Mutations in a minibinder against a bacterial ester cyclase

The target is a bacterial ester cyclase.

Target sequence: MAPPIYYIARGFMFVLSSMIAKKLNYLFIPILMFSVANTSLATEDEKMKILEKNRNTVTRYFEEVWNQGKLDVLDEILSPEYINHSPGFENPKPGSEGLKPIVSAIRNGFPDLKYIIEKLIVTDDYVAVYVTMTGTHTGVFFGIEPTGRKIEVHQMQFERIVDGKMIEHWRVTDDLSMMRQLDQIK

Starting binder: DDDDDKQILKKIILFLILYMASGQPFFGSMIKAAKNKGASEEEIEEGLEKHSKRLKIMKEIMEKV

Here is the predicted structure of the unmutated complex.
């Protein structure tokens, strides 16, 4: 039988290998700890104002920009350093210049596009949003010719907000449901 | 104090959800890009299904907050 120290050494090597394999996770932990540490500094009144400002920014993003096509609102609510980590286009420009063409392209595919905010989690530096996206596919959408079909799909979106302006964006879309609804896969 | 604890909990949950989403590349043209790399229709559907399961878990976590 192998000695006990051999099994301890193997366990340690497995844990270390697992930590190395999760290099991306390593970057998120320090970011989370920094965000948590800064939360306790504001007064309750200051926190409420920040939360309301962040909520308003995200609400305008969906209602005015996406639902109404008011692209100039992006100049108000996006940081000049805005980065879209989940773009519809390769190598988008930073800031509103990079996002305006994406909004235009998607609204061209679905001119009656409507986002419905289902749930918000608002913090002083991040907002998580669960949305329903609806529309009728009457224009070209990412190379897909109009199908005339309607979509109803869900998304999770994440906004990093600084001074009431969106500076980073992530999005996860139920693409399986979308492609099935557009009759592009079974 | 009490409101600080709630805000911290929301941040922990939000970052957990974002961590679950962070390994996902752009999906806007995923079928076209995957086909260009020779992925089968079954491989594409498998990836989409895995993604949809993650989205459902993220939604359920958010609903607990």
């Amino acid at each position: 039988m192998a000695p006990p120290i051999y099994y301890i050494a193997r366990g340690f090597m497995f844990v270390l290998s697992s930590m190395i394999a999760k290099k991306l996770n390593y970057l998120f932990i320090p970011i989370l700890m920094f965000s948590v540490a800064n939360t306790s500094l504001a007064t309750e009144d200051e926190k409420m104002k920040i939360l309301e400002k962040n909520r308003n920014t995200v609400t305008r993003y969906f209602e005015e920009v996406w639902n109404q096509g008011k692209l100039d609102v992006l100049d108000e609510i996006l940081s000049p350093e805005y980065i879209n980590h989940s773009p519809g286009f390769e190598n988008p420009k930073p800031g509103s210049e990079g996002l305006k063409p994406i909004v235009s392209a998607i609204r061209n595919g679905f001119p009656d596009l409507k986002y419905i905010i289902e749930k918000l989690i608002v913090t002083d530096d991040y907002v998580a949003v669960y949305v329903t996206m609806t529309g009728t596919h009457t224009g070209v959408f990412f190379g897909i010719e109009p199908t005339g079909r309607k979509i109803e799909v869900h998304q999770m979106q994440f906004e990093r907000i600084v001074d009431g302006k969106m500076i980073e964006h992530w999005r996860v879309t139920d693409d399986l449901s979308m492609m099935r609804q557009l009759d592009q896969i079974k | 104090d009490d409101d600080d604890d709630k805000q911290i909990l929301k941040k922990i949950i939000l970052f957990l959800i974002l961590y679950m989403a962070s390994g996902q590349p752009f999906f806007g043209s995923m079928i076209k890009a995957a086909k260009n790399k020779g992925a089968s229709e079954e491989e594409i559907e498998e990836g989409l299904e895995k993604h949809s399961k993650r989205l459902k878990i993220m939604k359920e976590i958010m609903e607990k907050v």

All structures and binding effects described here are predicted by computation rather than measured.

Step 1. L14E+I31L is predicted to be helpful and becomes the working design. In the binder's first helix, L14 lies against target Y126, V127 and A128, whereas E14 keeps only Y126. Position 31, in the second helix, touches target M179 either way. The binder shifts, bringing its L9 onto target I121 and T123 and breaking the salt bridge from its D4 to target K47. The new seating may explain the gain, but neither mutation can be credited alone.

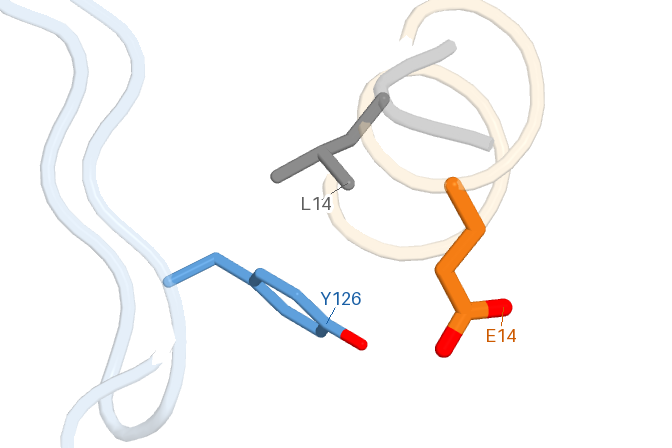
L14E beside target Y126, with the old side chain gray, the new one orange and target residues blue. Each close-up shows one of several predicted models, with close polar atoms joined by dashes; only those that persist from model to model count as bonds in the text.

Step 2. With L48R+M62A, the modelled interface deteriorates sharply, and the pair is dropped. In the third helix, binder L48 rests on target D175, L176 and M179, and binder M62 on I121, A128, V129 and M156. The variant cannot be placed reliably. Putting a charge into one largely nonpolar contact and hollowing out another could each be costly.

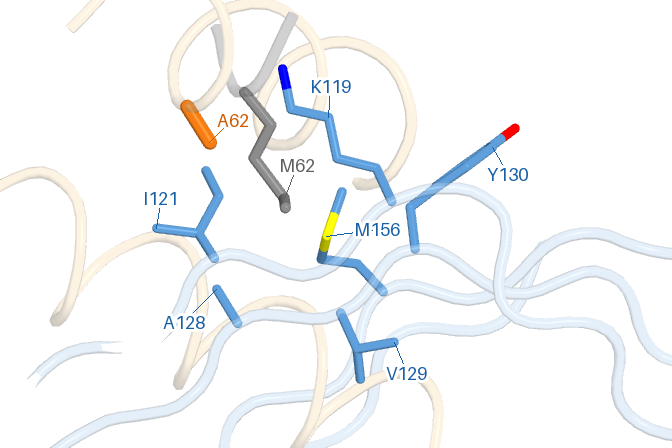
M62A with target K119, I121, A128, V129, Y130 and M156.

Step 3. K6Y makes predicted binding stronger and is kept. Binder K6, in the first helix, sits near target K47, positive against positive. Tyrosine instead packs against K47 and T123 and hydrogen-bonds to target D124, including its backbone. Relief of repulsion and the added contacts probably both contribute.

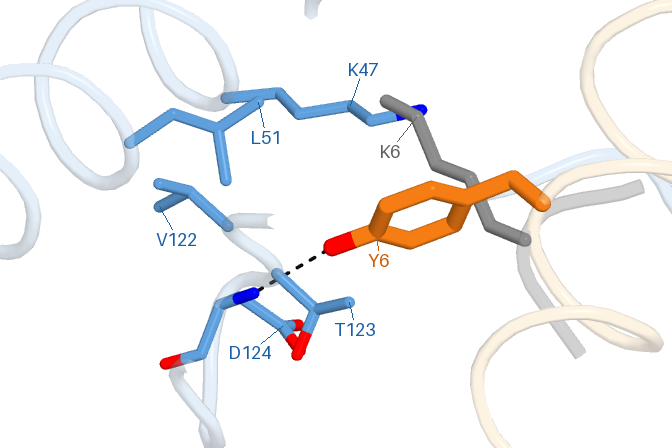
K6Y with target K47, T123 and D124.

Step 4. Y6E+F26P leaves computed binding about level, so the working design stands. Like tyrosine, binder E6 reaches target T123 and the D124 backbone. It forms a salt bridge with K47 but brings its negative charge close to D124, a plausible trade-off. In the binder's loop, F26 contacts target G88, while P26 only grazes P87. The two mutations could also be offsetting each other.

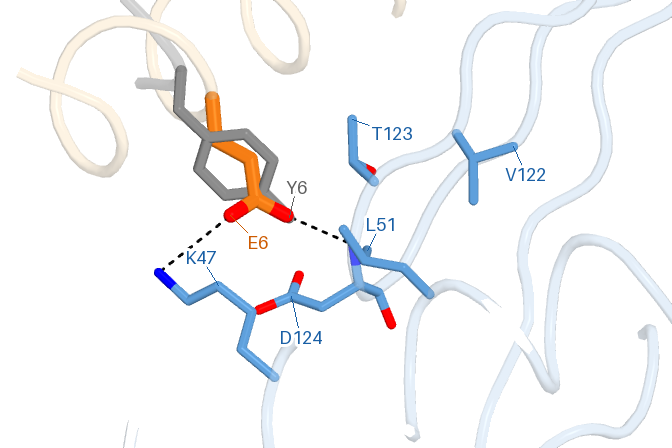
Y6E with target K47, T123 and D124.

Step 5. F15A+E45I is predicted to be harmless but brings no gain and is set aside. Binder position 15 has no consistent target contact with either side chain, which may explain why the ring is dispensable. In the third helix, position 45 exchanges a contact with target I185 for one with L176.

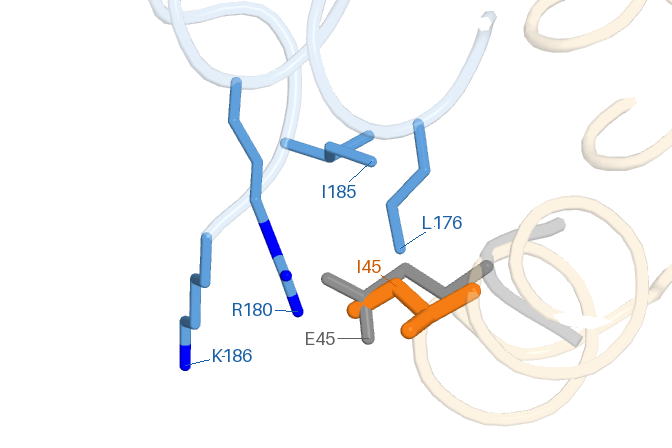
E45I with target L176, R180, I185 and K186.

Step 6. I12F+G28D is a much poorer predicted binder and is discarded. Binder I12 makes no lasting contact with the target, and G28, in the second helix, only brushes target F142. The variant has no dependable pose, and these sparse contacts do not explain why. Both replacements are bulkier and might disturb the binder's own fold or its approach.

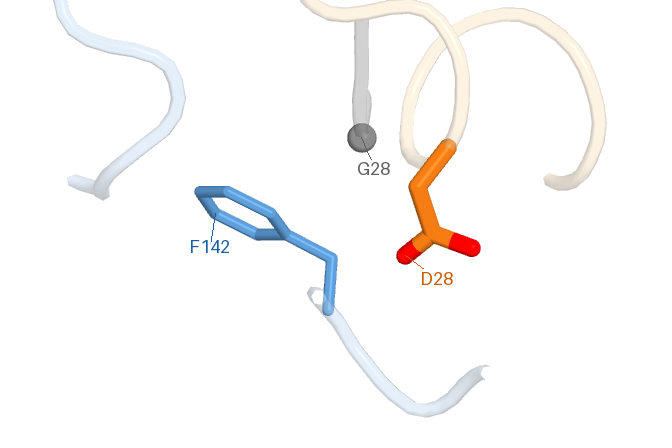
G28D beside target F142.

Step 7. Under F26Y, predicted binding is essentially unchanged, and the working design keeps phenylalanine. Binder F26 touches target G88, while tyrosine spreads along the same loop from P87 to E90. Broader contact here does not by itself seem to add strength.

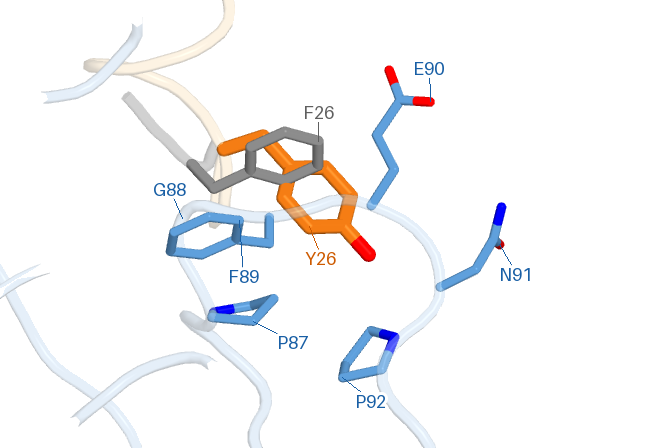
F26Y along target P87, G88, F89 and E90.

Step 8. Computed binding goes down steeply with L55R, which is rejected. Binder L55 lies midway along the third helix, against target H154, Q155, M156, V172 and D174. No reliable placement emerges with arginine. Although D174 offers an opposite charge, the site probably suits a compact nonpolar group better than a long one that is costly to strip of water.

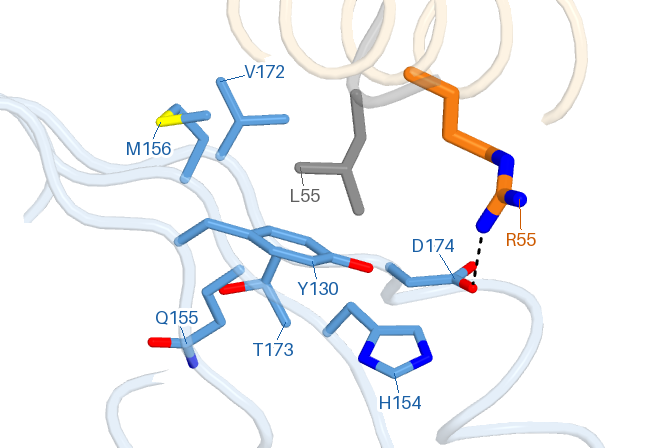
L55R among target H154, Q155, M156, V172 and D174.

Step 9. F15V+M58E is predicted to be very harmful and is not kept. Binder M58 covers the hydrophobic target residues M156, F158 and V172, while F15 has no stable partner on the target. The variant's binding mode is uncertain. Since position 15 accepts alanine in step 5, a carboxylate on this oily surface is the likelier cause, though it is not tested alone.

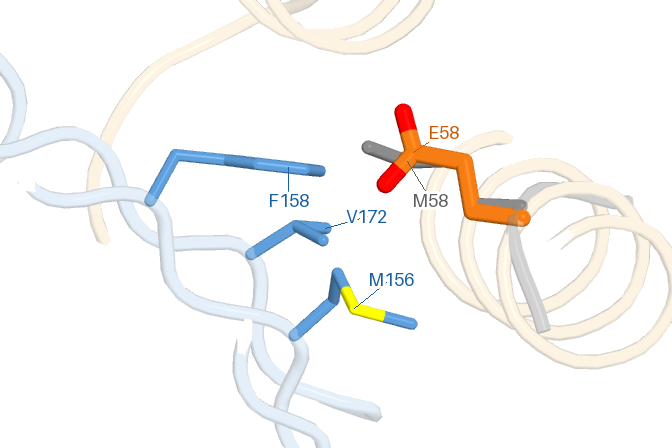
M58E facing target M156, F158 and V172.

Step 10. L16A weakens predicted binding, so leucine stays. Both side chains touch target F158 from the binder's first helix, but a methyl group presumably covers less of the ring. Binder Q24 also loses target V172, and new contacts from binder M62 and V65 do not make up the deficit.

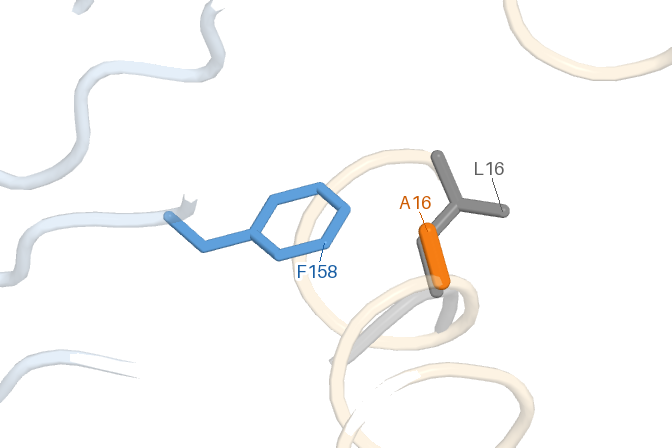
L16A beside target F158.

Step 11. After K10Y, the modelled interface deteriorates badly, and the mutation is abandoned. Binder K10 lies against target T123 and forms salt bridges with both D124 and D125. A neutral tyrosine cannot replace those charge pairs, a likely reason why the variant finds no convincing pose.

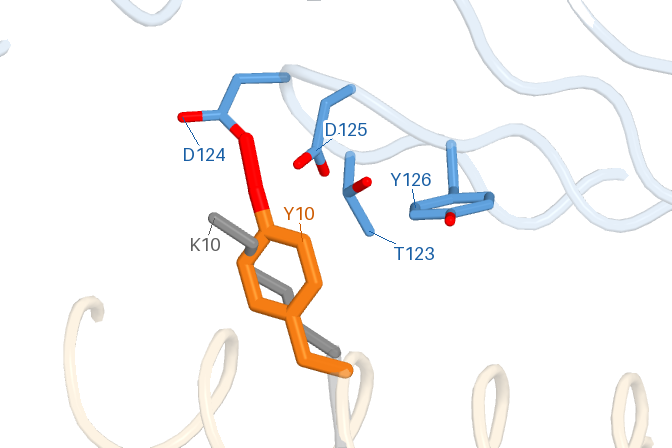
K10Y with target T123, D124 and D125.

Step 12. H51V+M62I is a better predicted binder and becomes the working design. Binder H51 skims target V172, T173 and D175, and valine skims only the first two. At position 62, isoleucine retains target I121, M156 and the backbone hydrogen bond to K119, giving up A128 but packing against K119. Elsewhere, binder F27 gains target M178 and binder V65 gains I121. A closer nonpolar fit may be responsible, though the two mutations' shares are unknown.

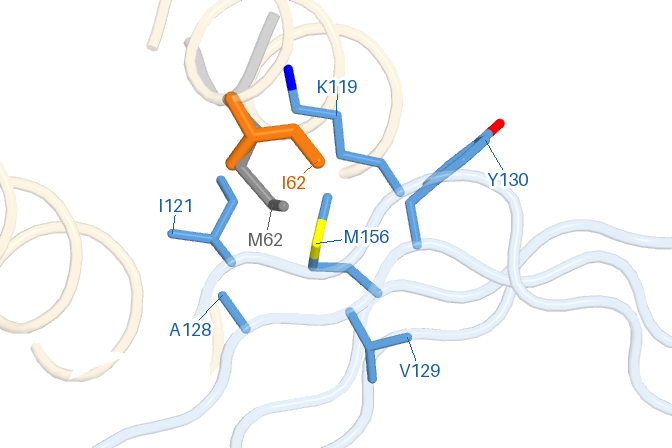
M62I with target K119, I121, A128 and M156.

Step 13. Predicted binding is far weaker with F26N+F27R, which is discarded. Binder F27, in the second helix, nestles against target F141, D175, M178 and M179. Arginine keeps only D175, forming a salt bridge, and approaches the like charge of target R171. Binder N26 loses the light contacts of F26 with target P87 and F89, and the pose shifts. The salt bridge seems a poor exchange for hydrophobic packing, although N26 may share the blame.

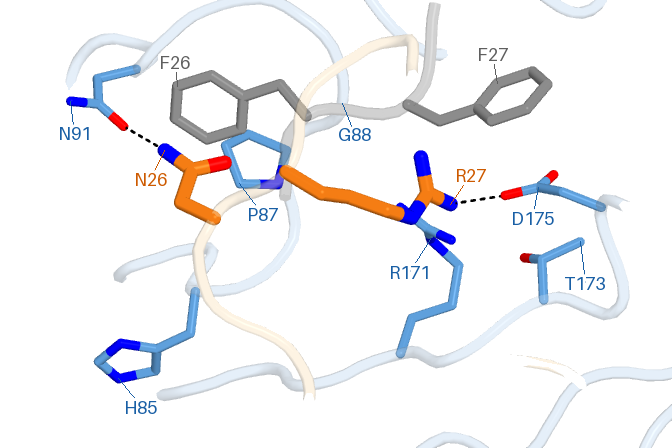
F26N+F27R with target P87, G88, R171 and D175.

Step 14. With F26P, the modelled interface improves, and the mutation is adopted. Binder F26 only glances off target P87 and F89, whereas proline sits against G88. Nearby, binder Q24 gains hydrogen bonds to target D175 and the T173 backbone, and binder F27 reaches F142. Proline restricts the backbone and may hold the loop in a favorable shape. It shows no net gain in step 4, where Y6E accompanies it and positions 51 and 62 differ.

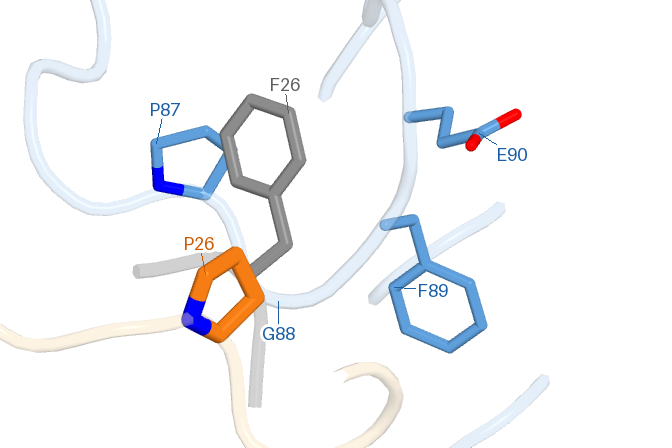
F26P beside target P87, G88 and F89.

Step 15. M20I+E63D sends computed binding far down and is rejected. Binder M20 only just reaches target V172, while isoleucine packs against both V172 and F158. Position 63 makes faint contact with target K119 before and after. These contacts do not account for the loss, though both new residues favor helices less than those they replace.

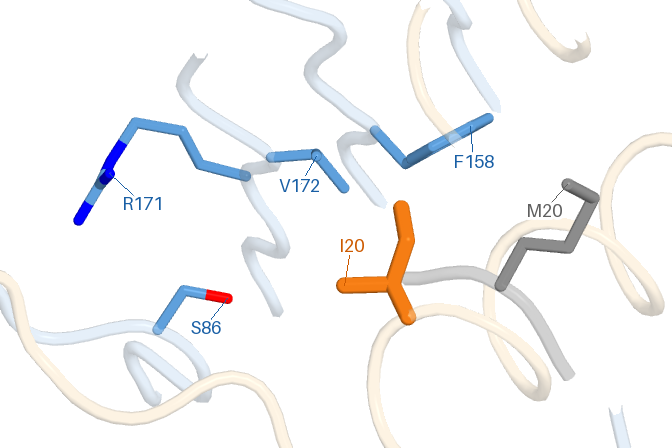
M20I with target F158 and V172.

The best design is the one from step 14, carrying K6Y+L14E+F26P+I31L+H51V+M62I. Its predicted binding is far stronger than that of the starting binder, and its interface is modelled with confidence.

Final binder: DDDDDYQILKKIIEFLILYMASGQPPFGSMLKAAKNKGASEEEIEEGLEKVSKRLKIMKEIIEKV

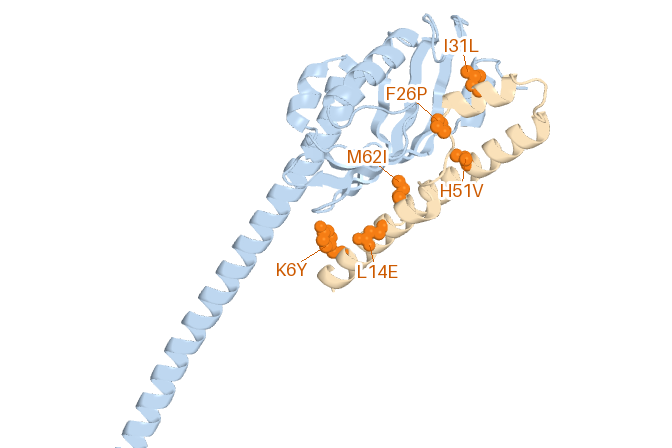
The whole final complex, with the target pale blue, the binder pale orange and side chains that differ from the start as orange spheres.

Against this target, the predictions favor nonpolar side chains over the strand surface that includes I121, M156, F158 and V172, supplied by binder L16, L55, M58 and I62, with support from L9, I13 and I17. A second hydrophobic patch, around target F141, F142, L176, M178 and M179, appears to suit an aromatic ring at binder position 27 and leucine at 48.

At the polar edge, they favor lysine at binder position 10 for target D124 and D125, and a hydrogen-bonding residue without positive charge, such as tyrosine, at position 6 near target K47. Proline at binder position 26 suits the loop beside target G88, accompanied by hydrogen bonds from binder Q24.

The changes to avoid are a charge at binder position 55, a trimmed side chain at 16 and loss of the lysine at 10. Charges at 27, 48 and 58 and alanine at 62 also look unfavorable, though each appears only in a double mutation. Even lightly contacting positions call for care, since I12F+G28D and M20I+E63D both carry large predicted costs.